The target is a bacterial L-fucose mutarotase: MLKGIPSLLSPELLKIMMEMGHGDELVLGDGNFPAASCAQRLIRLDGHGVPEILDAILSLFPLDTYVDAPVAVMQVADSDPTVPVIWDEYRRIIAKHQPAKIQEIERFAFYDRARKSYAIIATGETALYANIILKKGVVKE

The starting binder is a nanobody (VHH): QVQLQESGGGLVQPGGSLRLSCAASGTTLSDSDNGWYRQAPGKERELVASIYRSGRTLYAESVEGRFTISRDNVKNTLYLQMNSLKPEDTAMYYCRDRRYNSWGQGTQVTVSS

Co-folded model of the target and the binder:
């Protein structure tokens, strides 16, 4: 454990976040997301939900300011009645650390983007449509 | 069966305080993320506060500094201390346990101006 570092952030995750460059992407996958089959680099945090992990990550991880929406979630299919209440938590967490727009990406396009991402975190999140992609920005000051 | 029962709502003057309680059975609140949400008539349900498994908390901007979420693991009860209440805090307040995606029945908070 280190002073100033959320204990949820494992040494492996910290190494990955530090190695990521400007524009690299990090995916947090819910419990149903095909993280193992999509990931170039897989990190498992199965004992935790996405909001808690997201809050810990964003305390250290800069979001890209050179794009309109550095955060993405998976769009709910037209035929699916699910209302992803969890996205309200994401909006508040992002606003707390660094206000940024969230885009919605169609499911198969989301998978394609996830396969190109630097890393995917497999989480224990049980909410549907809880997947989220973060684009790394630059540290200023 | 997971059951969540809110209590502690009521009528209060602006600037007053209330403490909401959510007693849980059929689940252990400390094994999950929990939260308080509210819904005013004609509006969508919105996040008020969350407390995570680790004990970390998150607050809506509109209530930060005025409301405090806490959890008593012995009593298996979630609390919301609401201070400096405003008329815009008037709503039905619901507690939630995310492991089982469970909601309580709600408790009404009315802040009269």
């Amino acid at each position: 454990m280190l002073k100033g570092i959320p204990s949820l952030l494992s040494p492996e995750l910290l190494k990955i976040m530090m190695e990521m460059g400007h524009g690299d992407e990090l995916v947090l996958g819910d419990g149903n997301f095909p993280a193992a089959s999509c990931a170039q680099r897989l990190i498992r945090l199965d004992g935790h939900g996405v909001p808690e992990i997201l809050d810990a990550i964003l305390s250290l991880f800069p979001l890209d300011t050179y794009v309109d929406a550095p955060v993405a979630v998976m769009q709910v299919a037209d035929s699916d009645p699910t209302v992803p209440v969890i996205w309200d938590e994401y909006r508040r967490i992002i606003a707390k650390h660094q206000p940024a727009k969230i885009q919605e990406i169609e499911r198969f396009a989301f998978y394609d983007r996830a396969r190109k991402s630097y890393a995917i975190i497999a989480t224990g999140e049980t909410a549907l449509y809880a997947n989220i992609i973060l684009k790394k920005g630059v540290v200023k000051e | 069966q997971v059951q969540l029962q809110e209590s502690g709502g009521g009528l209060v003057q602006p600037g007053g305080s209330l403490r909401l309680s959510c007693a849980a059975s059929g689940t252990t609140l400390s094994d999950s993320d929990n939260g308080w949400y509210r819904q005013a008539p004609g509006k969508e349900r919105e996040l008020v506060a969350s407390i995570y498994r680790s004990g970390r908390t998150l607050y809506a901007e509109s209530v930060e500094g005025r409301f405090t979420i806490s959890r008593d693991n012995v009593k298996n009860t979630l609390y919301l201390q609401m201070n400096s209440l405003k008329p815009e805090d008037t709503a039905m307040y619901y507690c939630r346990d995310r492991r089982y995606n469970s909601w309580g029945q709600g408790t009404q908070v009315t802040v009269s101006s």

The site on the target combines helical residues (P51, E52, D55, V85, I86, D88, E89, R92, I93 and K96) with loop residues (G47 to G49 and G124 to A127). Numbering runs sequentially along each chain, without an antibody numbering scheme. All structures and outcomes here are computed, and none has been measured. Each trial makes one or more swaps in the best nanobody so far, called the working design, and is compared with it.

Q: Trial 1 swaps D to Y at position 33, in CDR1. How does the design fare?

A: It ranks far lower, and the starting design stays. The binder's D33 lies near the target's E52, a pairing of like charges. Tyrosine removes that charge, yet the model finds no reliable pose for the variant. The bulky ring may cost more than any relief from repulsion is worth.

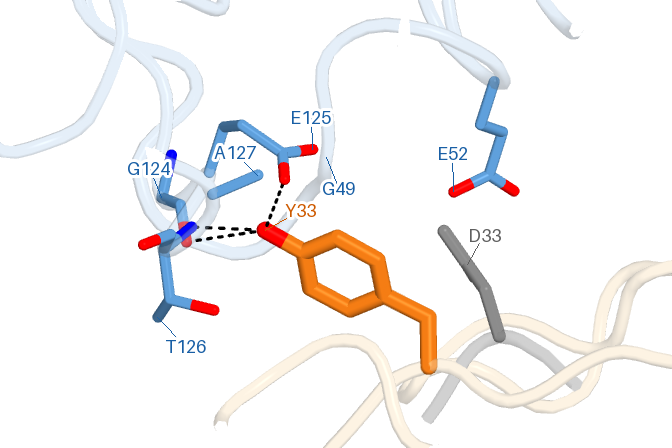
D to Y at position 33 near target E52 and E125, with the old side chain gray, the new one orange and target residues blue. The close-ups each come from a single predicted structure, whose polar contacts are dashed; a bond that most other predictions lack is treated as absent in the text.

Q: Trial 2 combines Y to H at position 52 with R to K at position 56, both in CDR2. What happens?

A: Predicted affinity is much lower, and neither swap is kept. In the working design, binder Y52 rests against target P51 and E52, while binder R56 forms a salt bridge with target D55. Histidine offers a smaller ring, and lysine keeps the charge in a different shape. The variant has no dependable pose, and either swap could be responsible.

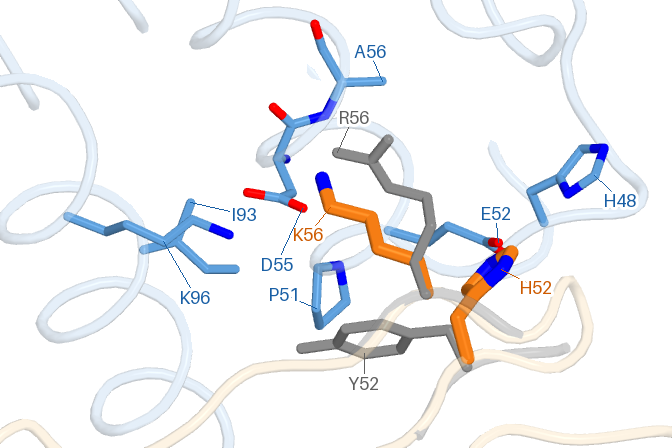
Y to H at position 52 and R to K at position 56, laid onto the earlier pose near target P51, E52 and D55.

Q: What does trial 3 give, with R to D at position 56?

A: It underperforms by a wide margin in silico and is dropped. The salt bridge to target D55 depends on a positive side chain, and aspartate brings a negative one toward both D55 and E52 of the target. Repulsion plausibly explains why no convincing pose emerges.

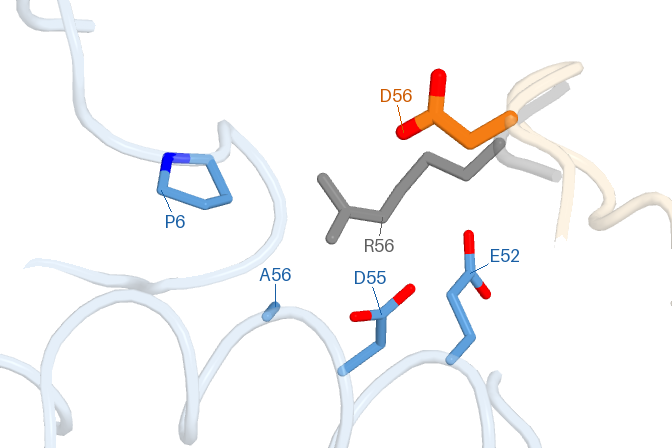
R to D at position 56, with target E52 and D55.

Q: Trial 4 swaps R to S at position 56. What is the result?

A: The modelled interface improves greatly, and this becomes the working design. Serine gives up the salt bridge with target D55 and hydrogen bonds to target E52 instead. Nearby, binder R53 gains packing against target H48. A small, neutral, polar side chain may let CDR2 settle more closely, which would make the salt bridge expendable.

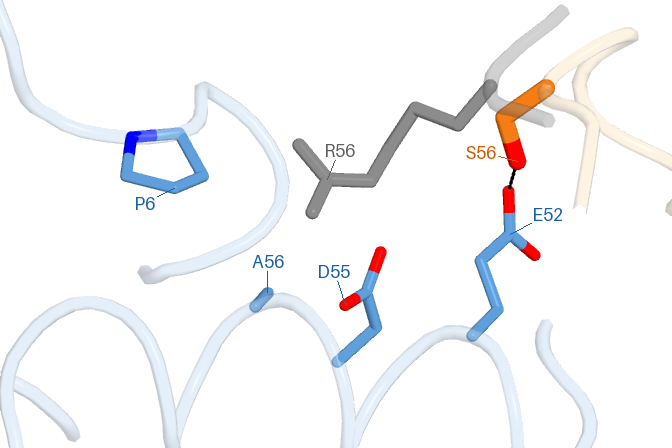
R to S at position 56, with target E52 and D55.

Q: How does R to Q at position 53, in CDR2, fare in trial 5?

A: The swap is computed to be strongly unfavorable and is discarded. Binder R53 lies against target H48 and hydrogen bonds to the backbone of target G124. Glutamine bonds to the backbone of target G47 instead and loses the H48 packing, while binder R98 loses touch with target A127. Arginine's length and flat, charged tip seem better suited to these target loops.

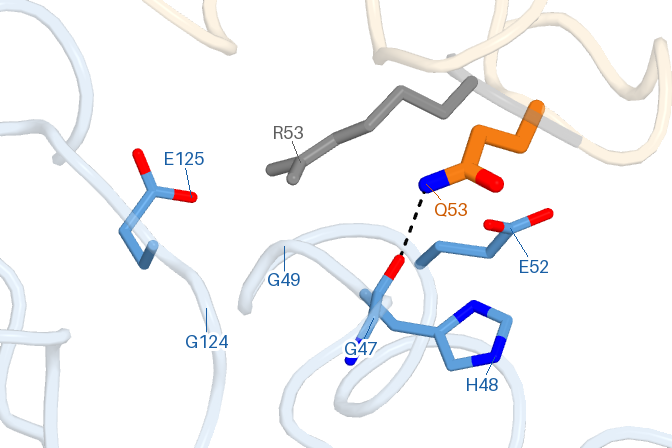
R to Q at position 53, with target G47, H48 and G124.

Q: Trial 6 puts S to N at position 54, also in CDR2. Where does it rank?

A: It ranks far below the working design, so serine stays. Binder S54 hydrogen bonds to target E52. Asparagine can donate hydrogen bonds too, but the model cannot place this variant with confidence. The likely lesson is that the bond needs a short side chain at just this distance.

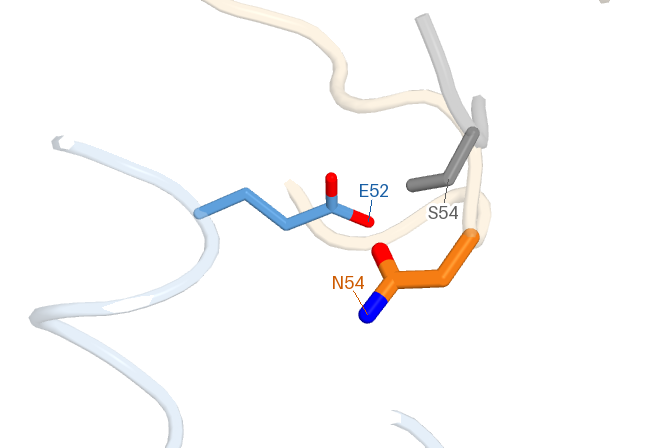
S to N at position 54, with target E52.

Q: What follows from Y to N at position 59, in CDR2, in trial 7?

A: Predicted affinity is lower, and the swap is not retained. Binder Y59 makes a backbone hydrogen bond with target R92, whereas N59 only grazes that residue. Binder R98 also loses its packing on target A127. Since asparagine has the same backbone, the effect is presumably indirect, with the tyrosine ring helping to hold this stretch in position.

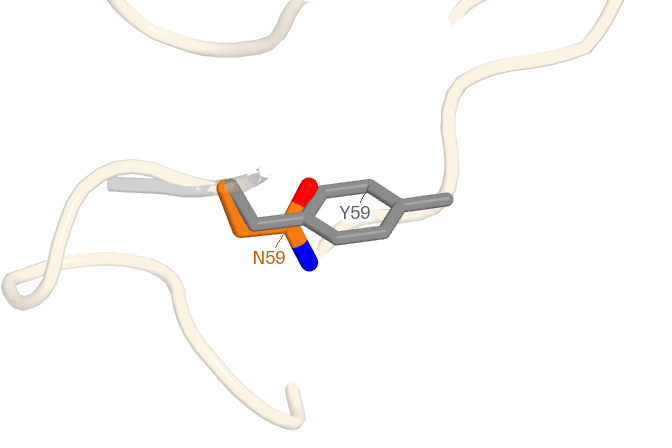
Y to N at position 59, with no target residue near enough to be drawn.

Q: Trial 8 swaps S to D at position 50, in CDR2. How does the model respond?

A: The modelled interface deteriorates sharply, and the working design is unchanged. The hydroxyl of binder S50 hydrogen bonds to target E89. Aspartate would replace that donor with a negative charge facing another negative charge, a likely reason why the variant has no reliable pose.

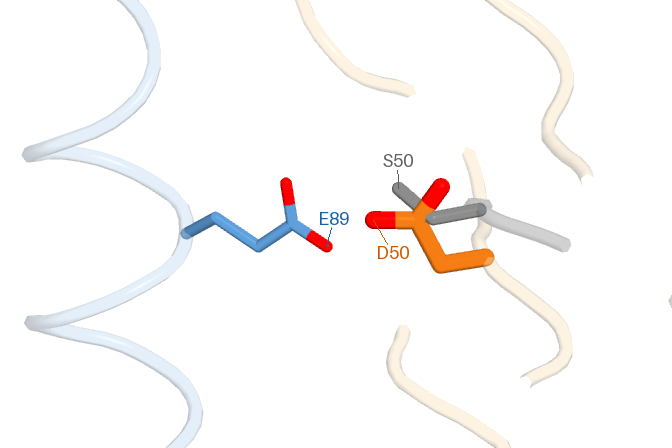
S to D at position 50, with target E89.

Q: Trial 9 pairs Y to D at position 52 with R to Y at position 96, in CDR3. What is the outcome?

A: The pair underperforms heavily in silico and is set aside. Binder Y52 covers target P51 and E52 and hydrogen bonds to target E89, while binder R96 leans on target V85. No trustworthy pose remains after the swaps. Losing a ring and adding an acid between two glutamates looks costly, but this trial alone cannot separate the two changes.

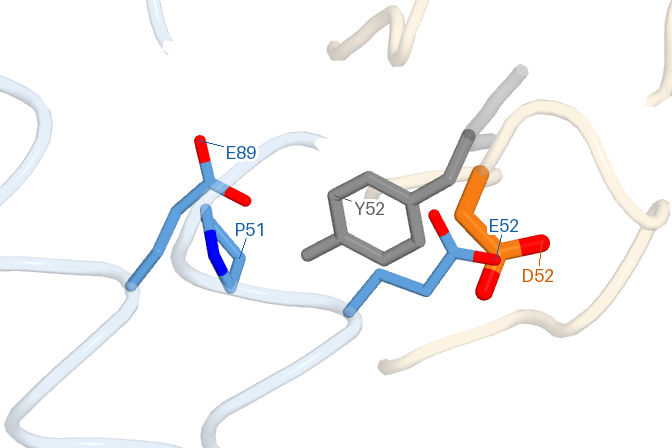
Y to D at position 52, with target P51, E52 and E89.

Q: What does R to Y at position 99, in CDR3, do in trial 10?

A: It is computed to be highly unfavorable, so it is not kept. Binder R99 only brushes target T126, and tyrosine makes no lasting contact. The losses appear elsewhere: binder S50 loses its bond to target E89, binder R53 its packing on target H48, and binder R98 its packing on target A127. A ring here may disturb how the whole nanobody sits.

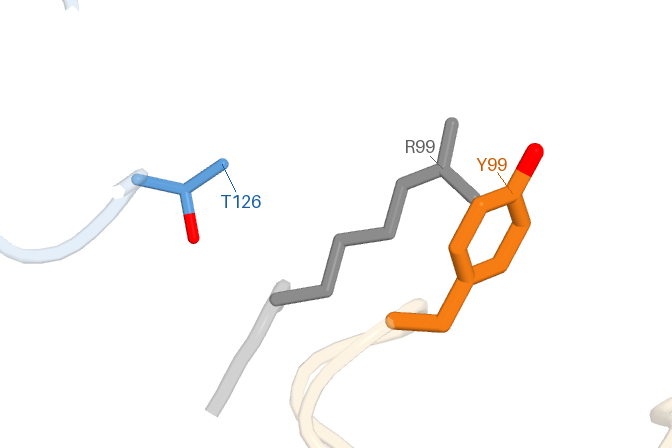
R to Y at position 99, with target T126.

Q: Trial 11 combines Y to W at position 52 with R to Q at position 99. How do they fare?

A: Predicted affinity is much higher, and both swaps enter the working design. Binder W52 keeps tyrosine's packing on target P51 and E52 and its hydrogen bond to target E89, and its larger ring also reaches target D55 and I93. Binder Q99 skims target T126 as arginine did, and binder R98 gains packing on target P51. The broader aromatic surface is an appealing explanation, though neither swap is tested alone.

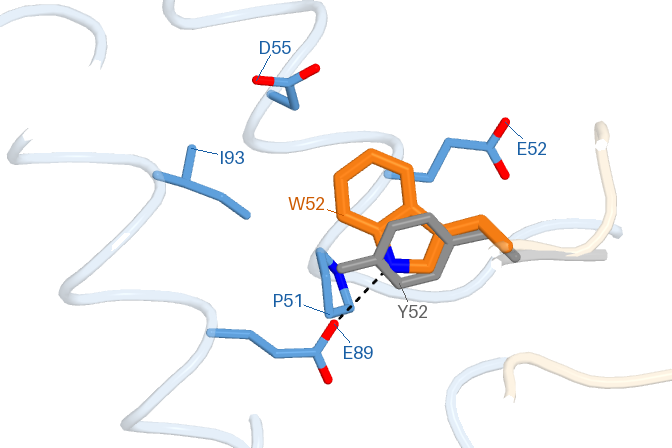
Y to W at position 52, with target P51, E52, D55, E89 and I93.

Q: What comes of W to K at position 52 in trial 12?

A: The variant ranks far lower, and tryptophan stays. Binder W52 spans the target from P51 to I93 and bonds to its E89, whereas the lysine variant yields no credible pose. A positive charge might seem to suit the surrounding acids, but a thin, flexible chain probably cannot replace a broad ring.

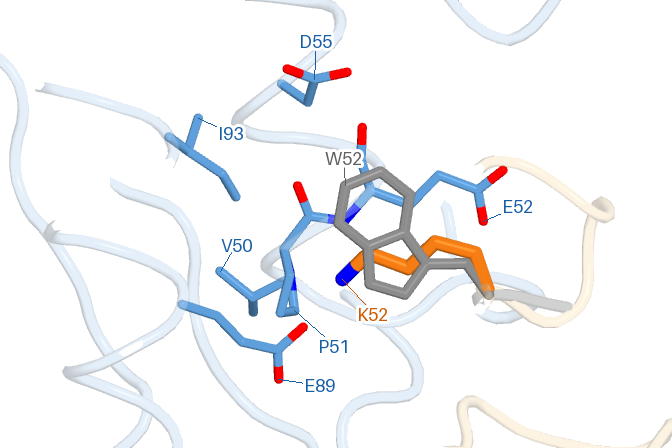
W to K at position 52, laid onto the earlier pose near target P51, E52, D55, E89 and I93.

Q: Trial 13 swaps S to V at position 56. What happens to the interface?

A: The modelled interface deteriorates markedly, and serine is retained. By now binder S56 makes only glancing contact with target E52, and valine makes no steady contact. Binder S54 also loses its hydrogen bond to target E52. Binder L47 gains a backbone bond to target D88 and binder D33 leaves the like-charged target E125, but these do not compensate. A branched, nonpolar side chain may unsettle this part of CDR2.

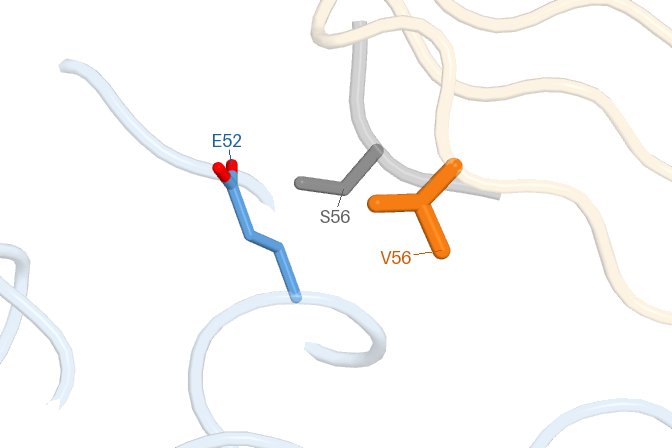
S to V at position 56, with target E52.

Q: Trial 14 joins L to N at position 58, in CDR2, with R to Y at position 98, in CDR3. Where does it land?

A: It falls far below the working design in silico, and both swaps are dropped. Binder L58 nestles against target E89, R92 and I93. Binder R98 packs against target P51, I86, E125 and A127, forms salt bridges with E89 and E125, and makes a backbone hydrogen bond with T126. The variant gives up both a hydrophobic side chain and a well-paired charge, and its pose is uncertain. The blame cannot be divided between them.

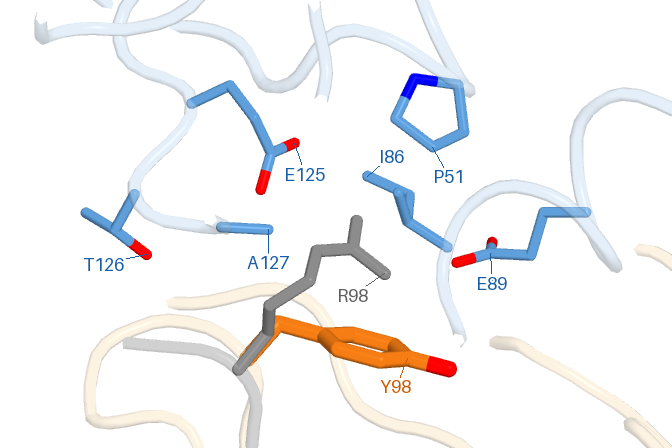
R to Y at position 98, laid onto the earlier pose near target I86, E89, E125 and A127.

Q: How does trial 15 turn out, with L to G at position 58?

A: Predicted affinity is far lower, so leucine stays. Its packing on target E89, R92 and I93 shrinks to a faint contact with R92. Binder W52 also loses target I93, and binder Y37 loses target V85. New contacts from binder L47 to target R92 and binder S56 to target E52 do not offset this. Leucine appears to fill a space against the helix and steady its neighbors.

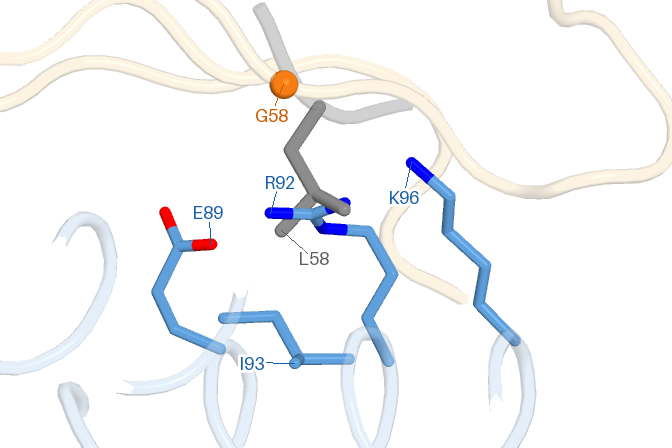
L to G at position 58, with target E89, R92 and I93.

Q: Trial 16 makes R to Y at position 96 on its own. What is the result?

A: The swap is computed to be favorable and joins the working design. Binder R96 hardly reaches target V85 at this stage, whereas tyrosine packs against it, a natural match of ring and hydrophobic side chain. Binder D33 is no longer near target E52. The gain comes despite the loss of hydrogen bonds from binder R53 to the backbone of target G47 and from binder R98 to target T126. This points to Y to D at position 52 as the problem in trial 9, although the background differs.

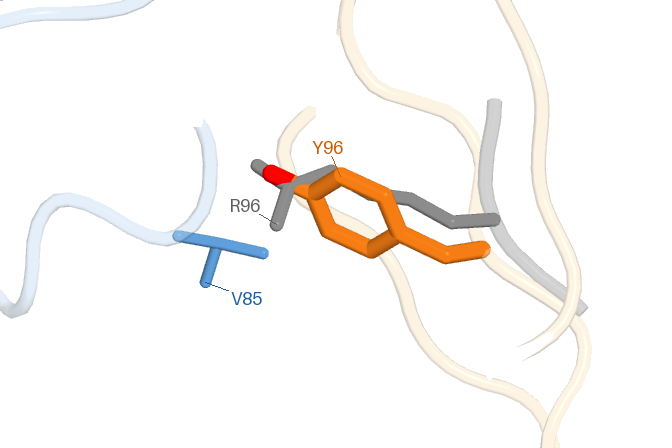
R to Y at position 96, with target V85.

Q: Trial 17 combines S to G at position 50 with L to F at position 58. How does it compare?

A: It ranks much lower, and neither swap is carried forward. Glycine has no hydroxyl to bond with target E89, and phenylalanine packs only on E89, giving up leucine's contacts with target R92 and I93. Binder L47 also comes away from target D88 and E89, and binder W52 from target I93. Either swap could be loosening the fit along this helix.

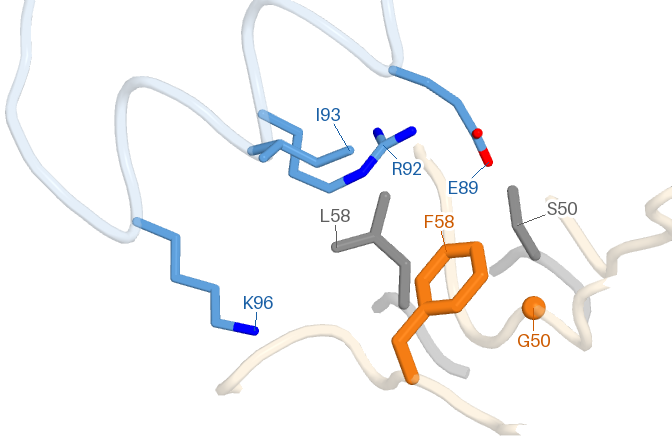
S to G at position 50 and L to F at position 58, with target E89, R92 and I93.

Q: What does trial 18 show for R to W at position 98?

A: It underperforms severely in silico, and arginine stays. Binder R98 combines packing on target P51, I86, E125 and A127 with salt bridges to E89 and E125. Tryptophan has bulk but no charge, and the model finds no secure pose. This position probably needs both arginine's reach and its positive tip.

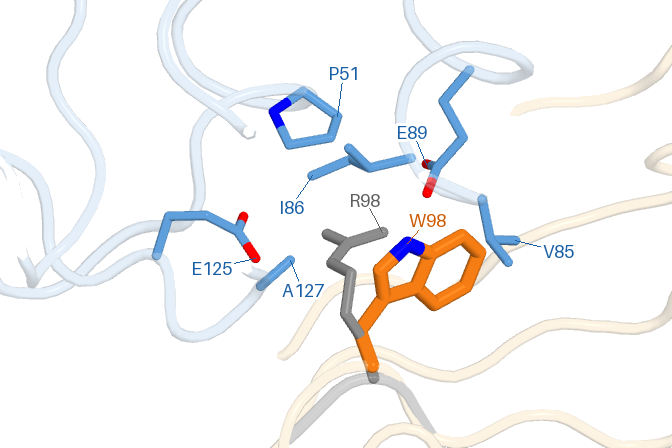
R to W at position 98, laid onto the earlier pose near target P51, I86, E89 and E125.

The best design overall comes from trial 16. It carries Y to W at position 52, R to S at position 56, R to Y at position 96 and R to Q at position 99. It ranks far above the start, and its modelled interface is a confident one.

Its sequence is: QVQLQESGGGLVQPGGSLRLSCAASGTTLSDSDNGWYRQAPGKERELVASIWRSGSTLYAESVEGRFTISRDNVKNTLYLQMNSLKPEDTAMYYCYDRQYNSWGQGTQVTVSS

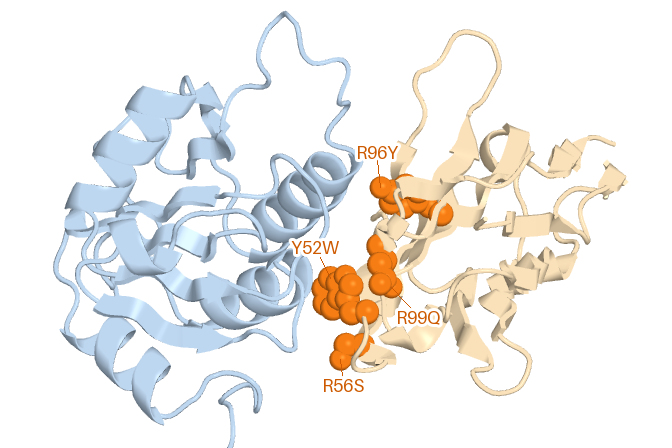
The final complex, with the target pale blue, the binder pale orange and the side chains that differ from the start as orange spheres.

For this target, the predictions favor a binder that packs closely against the helices while pairing with their acidic residues. At the center, they favor a large aromatic at binder position 52, spanning target P51 to I93, and leucine at 58 against target R92 and I93. Arginine at 98 links target E89 and E125, and arginine at 53 meets the loops at target H48 and G124. Tyrosine at 96 joins the framework's Y37 and W103 around target V85, while binder Y59 and E64 hold target R92 through a backbone bond and a salt bridge.

The predictions also favor small hydroxyl side chains in CDR2: serine at 50 for target E89, at 54 for target E52, and at 56, where it outranks a salt-bridging arginine despite making little contact in the end. They disfavor acids at 50, 56 and probably 52, lysine at 52, valine at 56, glycine at 58, and asparagine at 54 or 59. Aromatic rings pay off in the model only in particular places, and the ones tried at 33, 98 and 99 are best avoided.